Client: A leucine near the C-terminus of my target, a hemerythrin-like domain-containing protein from Streptomycetaceae, sits in a cluster of side chains from my 93-residue minibinder. What holds the two together?

Target: MGRERADVIAELSADHRGVQRLFDRIRSAAPGSAERGDLVAEVTVELVRHSEAEREYLYPAVRERVVGGAALADKELADHARVERVLDALTHREPDDPDFDELLLTLVTEVTEHATDEEQRLFPKLLAVCPPGTLRELGEKVRSAKRTAPTRPHPGAPDTPPVNKLVAPGTAVSDRLRDLLGRRGRR

Starting binder: SAQENLSPEERFEDNLAFLQYIGYMIVGSDEDEVLELLEQVNARIGFTSDEFRDLAEIYADAIMANPDLTDEEKQEDVRILREALRRLLRQQQ

Here is the predicted structure of the unmutated complex.
């Protein structure tokens, strides 16, 4: 048995963290600077790759396996459409264009809200119902899709996907978490 | 708001799945990542300081029981969890 590769949830969560680190770097770059524009171009490539993998593999799995998954997936697809319109508008601007920073703020807001919603609603629901082997299989498909896309190396990006060290919580952990939540209801 | 139609039972089960997901994601994460995960719990559920201590104890016990981790990895992950908790509780003062 070799080292387990990251499942789809770990893989896409790592993408979300990478995008947030790029947003932090964008915020630190001077307004109007070429550096800010270069970073926006970099995050654009990452968002397009990430979003395509979600549409191709994540959302179909959610539709199939999660109760109410079609509505969840449709909401996330609507988010993608909004983000893509903002990205398109940004790519037609120079970093010193008067509208650039307003569009950038919109991008950061929309992407952060979208990623937070996935992490707080969609990923937990998929984890709760999806067999671990299926999650790993989806992770391999997502990694494969990224390899076939045009890509540039990123500073600090790993050459290999994250290794999955995660074990699903046991019945005792789940019972303790349920008890903790239940005590709040009793006041 | 996107999710206004959940029954109380559905909301409870969604919060449970979320706490299980947080425990899943804590393993192998660095201190800043764990702090972000705990901040998500705070924003969504709003545990008291004592409830966060109880939650962290549950997660620490799960880490120590994890058969896929070495003793060194278990101790490091628990140390990271406790430091992230300390930082979270300081932010709330």
């Amino acid at each position: 048995m070799g080292r387990e590769r990251a499942d789809v949830i770990a893989e896409l969560s790592a993408d979300h963290r990478g995008v947030q680190r790029l947003f932090d770097r964008i915020r630190s770059a001077a307004p109007g600077s070429a550096e800010r524009g270069d970073l926006v171009a970099e995050v654009t490539v990452e968002l397009v790759r990430h979003s395509e993998a979600e549409r191709e593999y994540l959302y179909p799995a959610v539709r199939e396996r999660v109760v109410g998954g079609a509505a969840l997936a449709d909401k996330e697809l609507a988010d993608h459409a909004r983000v893509e319109r903002v990205l398109d508008a940004l790519t037609h601007r120079e970093p010193d264009d008067p509208d650039f920073d307003e569009l950038l703020l919109t991008l950061v807001t929309e992407v952060t809200e979208h990623a937070t919603d996935e992490e707080q609603r969609l990923f937990p629901k998929l984890l709760a119902v999806c067999p671990p082997g299926t999650l790993r299989e989806l992770g391999e498909k997502v990694r494969s899709a990224k390899r076939t896309a045009p890509t540039r190396p990123h500073p600090g990006a790993p050459d290999t996907p994250p290794v999955n060290k995660l074990v699903a919580p046991g019945t005792a952990v789940s019972d303790r978490l349920r008890d903790l939540l239940g005590r709040r209801g009793r006041r | 708001s996107a999710q206004e139609n959940l029954s109380p039972e559905e909301r409870f089960e969604d919060n449970l799945a979320f706490l299980q997901y947080i425990g899943y994601m804590i393993v192998g994460s660095d201190e800043d990542e764990v702090l972000e995960l705990l901040e998500q719990v705070n924003a969504r559920i709003g545990f008291t300081s004592d409830e966060f201590r109880d939650l962290a104890e549950i997660y620490a016990d799960a880490i120590m029981a994890n058969p896929d981790l070495t003793d060194e990895e278990k101790q490091e992950d628990v140390r990271i969890l406790r430091e992230a908790l300390r930082r979270l509780l300081r932010q709330q003062q």

Consultant: All structures and binding outcomes here are computational estimates, not measurements. That leucine is Leu181. With the target's Leu177 and Leu180, it forms a hydrophobic patch covered by binder residues including Phe12, Leu16, Leu19, Phe47 and Ile58. Further along the binder's first helix, Tyr21 rests against the target's Ile9, Phe123 and Pro124.

Client: What does Y24K+E73Q do?

Consultant: Binder Tyr24, in helix 1, hydrogen-bonds to the target's Asp7 and lies against its Leu127 and Leu166. Binder Glu73, in helix 4, has no lasting target contact. The variant underperforms the start in silico. The binder shifts, its Lys24 pairs with target Glu56, and contacts with the target's Gln120, Pro124 and Lys125 are lost. Losing the ring is the likelier cause, though neither mutation is tested alone.

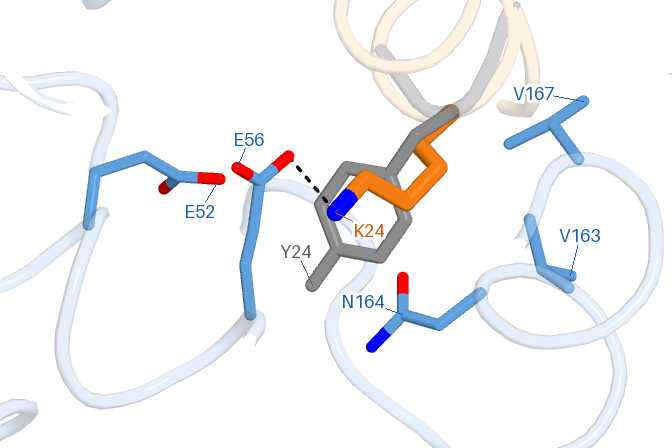
Y24K near target Glu52, Glu56 and Asn164, with the old binder laid onto the new pose, the old side chain gray, the new one orange and target residues blue. Only one of the repeated predictions is pictured each time, with dashes for its possible hydrogen bonds; only those that persist from model to model count as bonds in the text.

Client: And A62M?

Consultant: Binder Ala62, in helix 3, touches target Val173. With methionine, predicted affinity decreases. That contact persists, but binder Val27 loses target Lys165. The longer side chain may nudge the binder without gaining a partner.

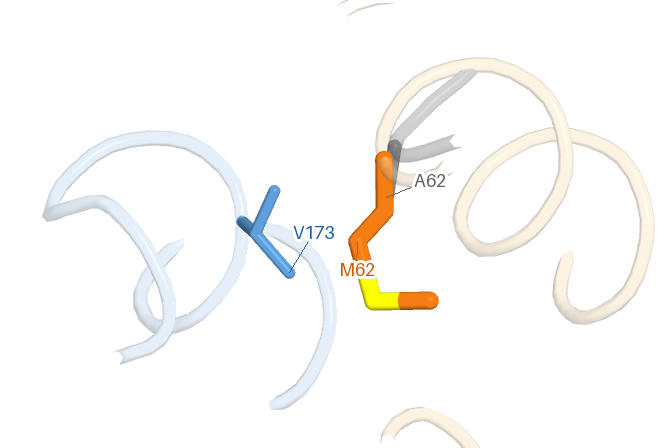
A62M beside target Val173.

Client: How about F18H?

Consultant: Phe18, in the binder's first helix, leans on target Gln120. The variant is a poorer predicted binder than the start. Histidine still reaches Gln120, but binder Tyr21 and Val27 lose the target's Leu127 and Lys165, respectively. Perhaps the smaller, more polar ring seats the helix less well.

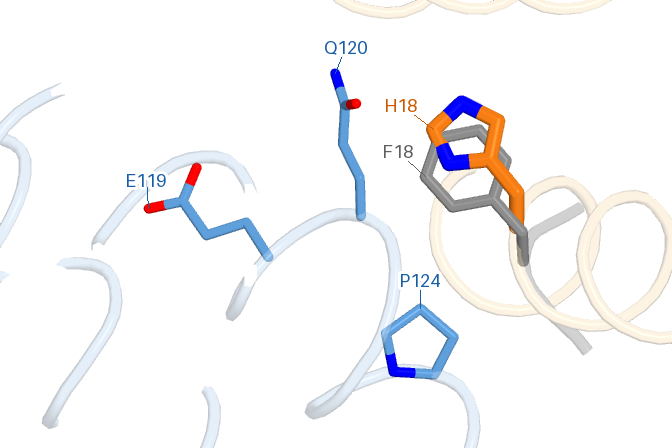
F18H with target Glu119, Gln120 and Pro124.

Client: What happens with Y24E+E73Q?

Consultant: This again replaces the tyrosine touching target Asp7, Leu127 and Leu166, along with the binder's noncontacting Glu73. It is predicted to diminish binding, so the start remains the best design so far. The variant cannot be placed reliably, leaving its contacts unknown. Plausibly, glutamate both sacrifices the ring's packing and repels Asp7.

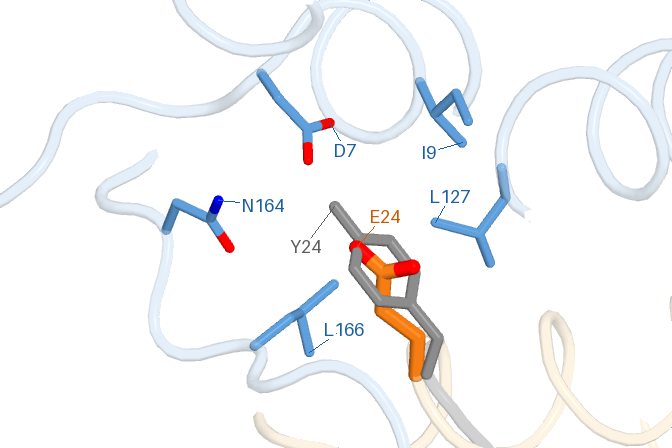
Y24E laid onto the earlier design's pose, near target Asp7, Ile9, Leu127 and Leu166.

Client: What about G28Y?

Consultant: Binder Gly28, in the loop after helix 1, has no consistent partner on the target. Predicted affinity increases, and G28Y is carried forward. The tyrosine lies against target Ala10, while the binder's Val27 backbone and Asp77 engage target Arg3, although contacts of binder Val27 with target Lys165 and binder Ala62 with target Val173 lapse. Alanine's small side chain probably leaves a surface that a broad ring can cover.

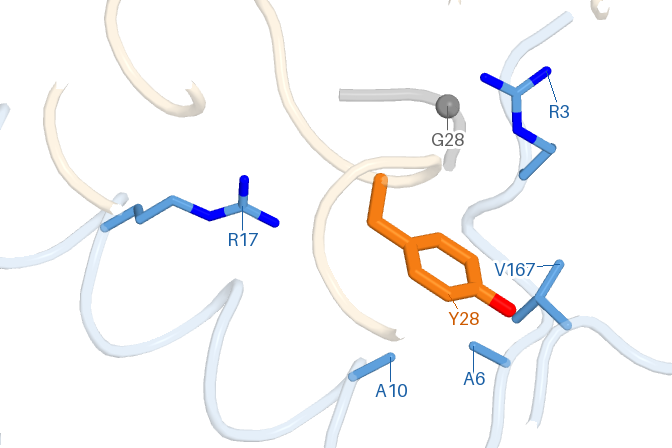
G28Y with target Arg3, Ala6, Ala10 and Arg17.

Client: And A17N on top of that?

Consultant: Binder Ala17, in helix 1, touches target Pro124. The variant outperforms the best design so far in silico, so A17N stays. Asparagine keeps the proline contact, and binder Asp68 loses its contact with target Lys165. These contacts do not explain the gain.

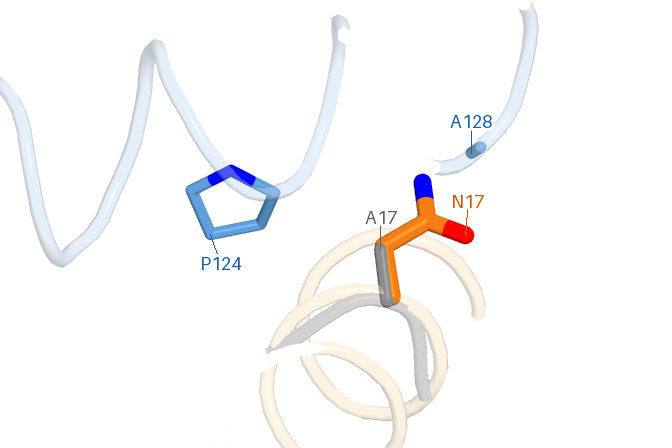
A17N near target Pro124 and Ala128.

Client: What does Q20N do?

Consultant: Gln20, in binder helix 1, hydrogen-bonds to target Ser174. Predicted affinity is essentially unchanged, and the mutation is not adopted. Asparagine makes the same bond, so either amide apparently has enough reach.

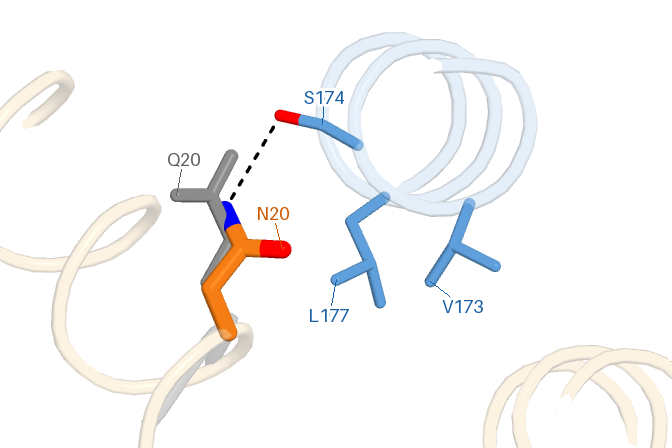
Q20N with target Val173, Ser174 and Leu177.

Client: How does Y24H+R44V fare?

Consultant: At this point binder Tyr24 hydrogen-bonds to target Asp7 and also touches its Ile9 and Leu127. Binder Arg44, in helix 2, bonds to the backbone of target Gln120. The pair is predicted to boost binding, and both are kept. His24 retains those partners, while Val44 rests against Gln120. Binder Met25 gains target Ala10, though the adjoining loop loses its hydrogen bonds to target Arg17. Unlike lysine or glutamate, histidine preserves a hydrogen-bonding ring, which may be why it fits, but the credit belongs to the pair.

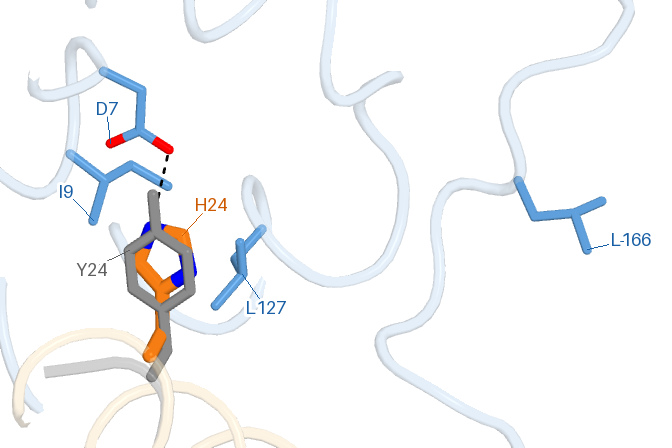
Y24H among target Asp7, Ile9, Leu127 and Leu166.

Client: And D54E?

Consultant: Binder Asp54, in helix 3, forms a salt bridge with target Arg183. This variant underperforms in silico and is set aside. Glutamate keeps the bridge and reaches target Leu180, while binder Ile58 loses that leucine. The extra methylene may, in this setting, displace a more useful hydrophobic contact.

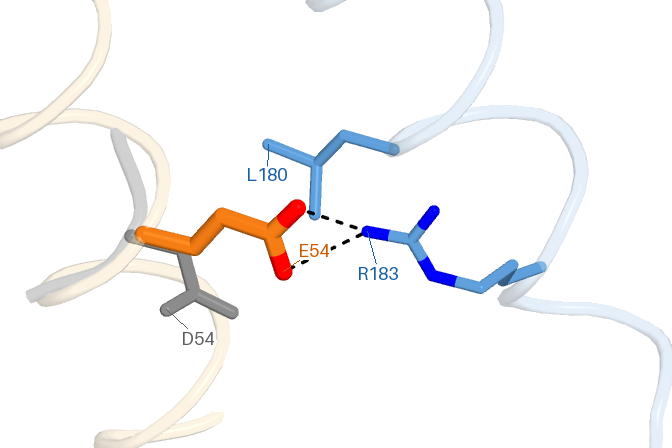
D54E beside target Leu180 and Arg183.

Client: What about Y28R?

Consultant: The binder's Tyr28 now covers the target's Ala6 and Ala10. Predicted affinity decreases sharply. Arginine instead meets target Val163 and the backbone of Asn164, while binder His24 and Val27 engage target Lys165. A flexible, charged side chain seems ill suited to the alanine surface, and the new contacts apparently cannot compensate.

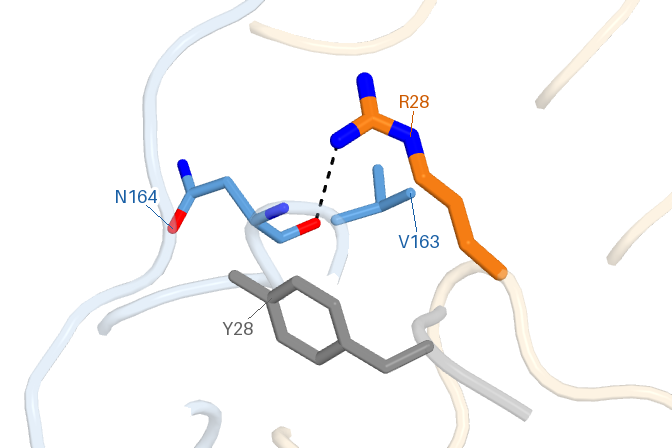
Y28R near target Val163 and Asn164, with the old binder laid onto the new pose.

Client: What comes of N15D+V44R?

Consultant: Binder Asn15, in helix 1, touches target Leu181, and binder Val44 touches target Gln120. The variant performs about equally in silico, so neither mutation is kept. Asp15 still meets the leucine, and Arg44 regains its backbone hydrogen bond. Both changes may be tolerated, or their effects may cancel.

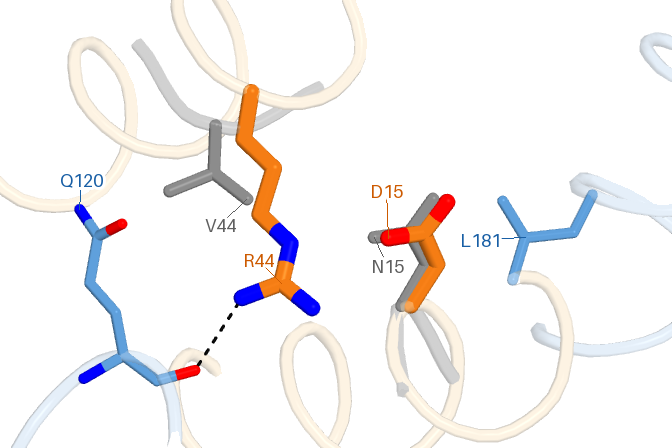
N15D+V44R with target Gln120 and Leu181.

Client: And Y28L+E36R?

Consultant: Binder Tyr28 sits on the target's Ala6 and Ala10, while Glu36, in binder helix 2, only grazes target Arg17. The result is a poorer predicted binder. Leu28 merely brushes target Met1. Arg36 pairs with target Glu119 but lies close to the positive Arg17, and binder Tyr21 loses its hydrogen bond to target Ser13. Lost ring packing and charge repulsion could both contribute.

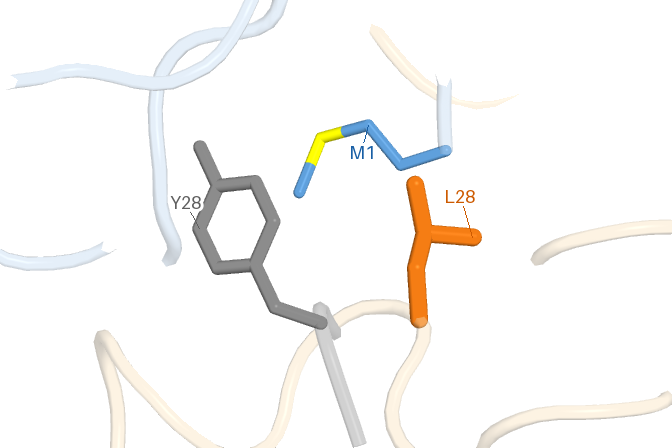
Y28L near target Met1, with the old binder laid onto the new pose.

Client: What does Y28G do?

Consultant: It returns the binder residue covering target Ala6 and Ala10 to glycine, and is predicted to diminish binding. Glycine makes only glancing contact with target Arg3. This single reversal supports the inference that the tyrosine's packing matters, and Tyr28 stays.

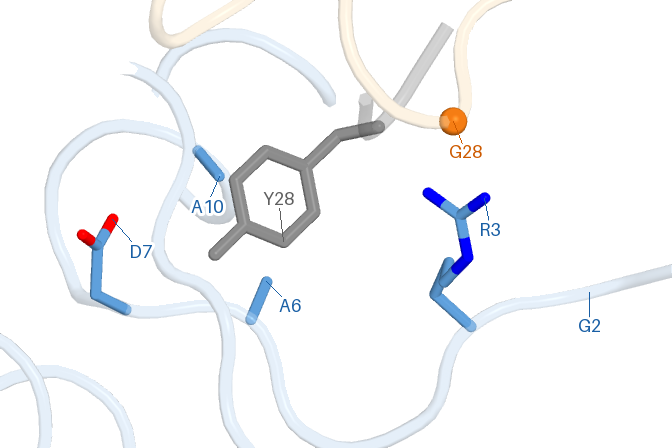
Y28G with target Arg3, Ala6, Asp7 and Ala10.

Client: How about V44Q+T48Y?

Consultant: Binder Val44 contacts target Gln120, whereas Thr48, in the loop after binder helix 2, has no stable target contact. The variant underperforms the best design so far in silico. The binder shifts, bringing Gln44 onto the target's Thr112 and Thr116, and Tyr48 finds no partner. Helix 2 gains contacts, but binder Asn15 and Leu19 leave target Leu181. Loosening that hydrophobic patch is a likely cost, though either mutation could be responsible.

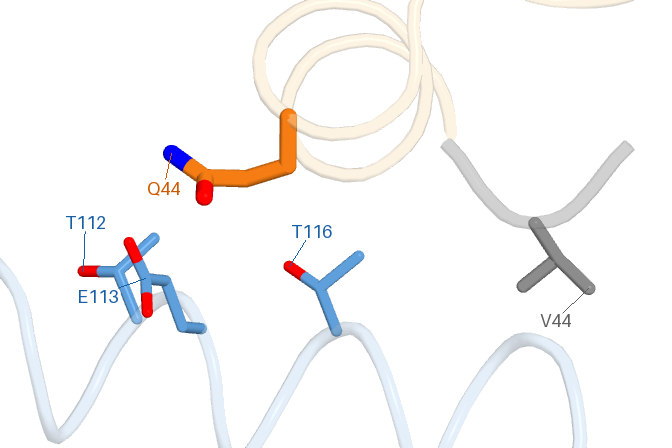
V44Q near target Thr112, Glu113 and Thr116, with the old binder laid onto the new pose.

Client: And Q20N+D54E?

Consultant: Binder Gln20 hydrogen-bonds to target Ser174, and binder Asp54 pairs with target Arg183. Together the mutations give a better predicted binder, and both are kept. Asn20 bonds to Ser174 and also nestles against it. Glu54 holds its salt bridge and touches target Leu180, this time without binder Ile58 letting go, and binder Tyr59 gains target Leu177. Separately, Q20N is neutral and D54E unfavorable, so the shorter amide may let the helices settle in a way that accommodates the longer acid.

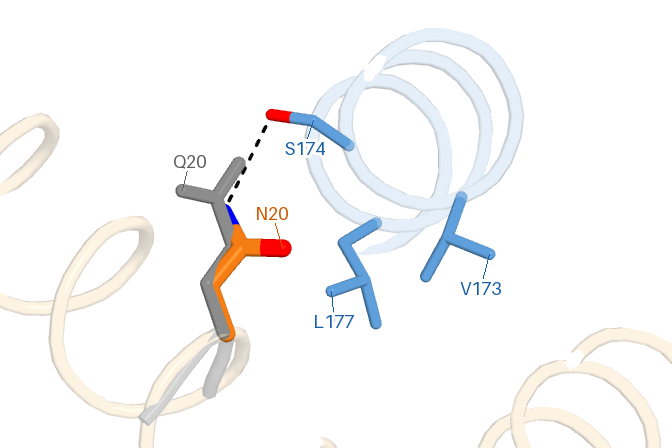
Q20N beside target Val173, Ser174 and Leu177.

Client: Which design is best overall?

Consultant: That last variant, carrying A17N+Q20N+Y24H+G28Y+R44V+D54E. It is a far better predicted binder than the start, and its interface is modelled with confidence.

Final binder: SAQENLSPEERFEDNLNFLNYIGHMIVYSDEDEVLELLEQVNAVIGFTSDEFRELAEIYADAIMANPDLTDEEKQEDVRILREALRRLLRQQQ

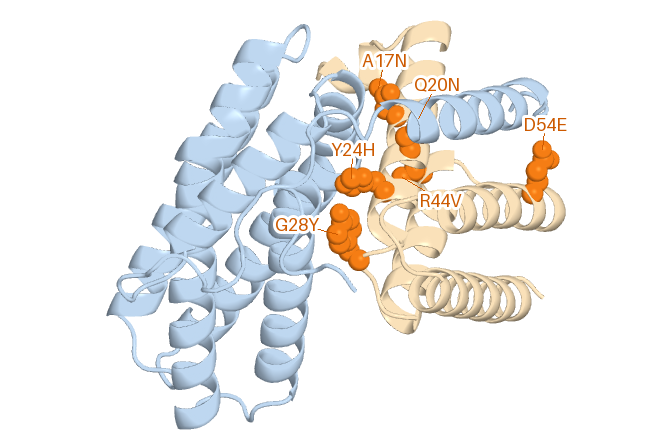
The final complex, with the target pale blue, the binder pale orange and side chains that differ from the start as orange spheres.

Client: So what does this target want from a binder?

Consultant: The predictions favor hydrophobic cover for the target's Leu177, Leu180 and Leu181, supplied by binder Phe12, Leu16, Leu19, Phe47, Leu55 and Ile58, with binder Tyr21 against target Phe123 and Pro124. Around these, acidic binder residues 13, 14, 51, 54 and 61 meet the target's Arg178, Lys125, Arg184, Arg183 and Arg176, respectively. Apart from position 54, those roles rest on modelled contacts alone.

Among the other mutated binder positions, the predictions favor tyrosine at 28 over the target's alanines, a hydrogen-bonding ring at 24 facing target Asp7, asparagine at 17, phenylalanine over histidine at 18, and alanine over methionine at 62. Valine or arginine appears acceptable at 44, and glutamate at 54 is favored only alongside asparagine at 20. They argue against charged replacements for the rings at 24 and 28 and, more tentatively, against positive charge beside target Arg17 or any shift that draws the binder's first helix off target Leu181.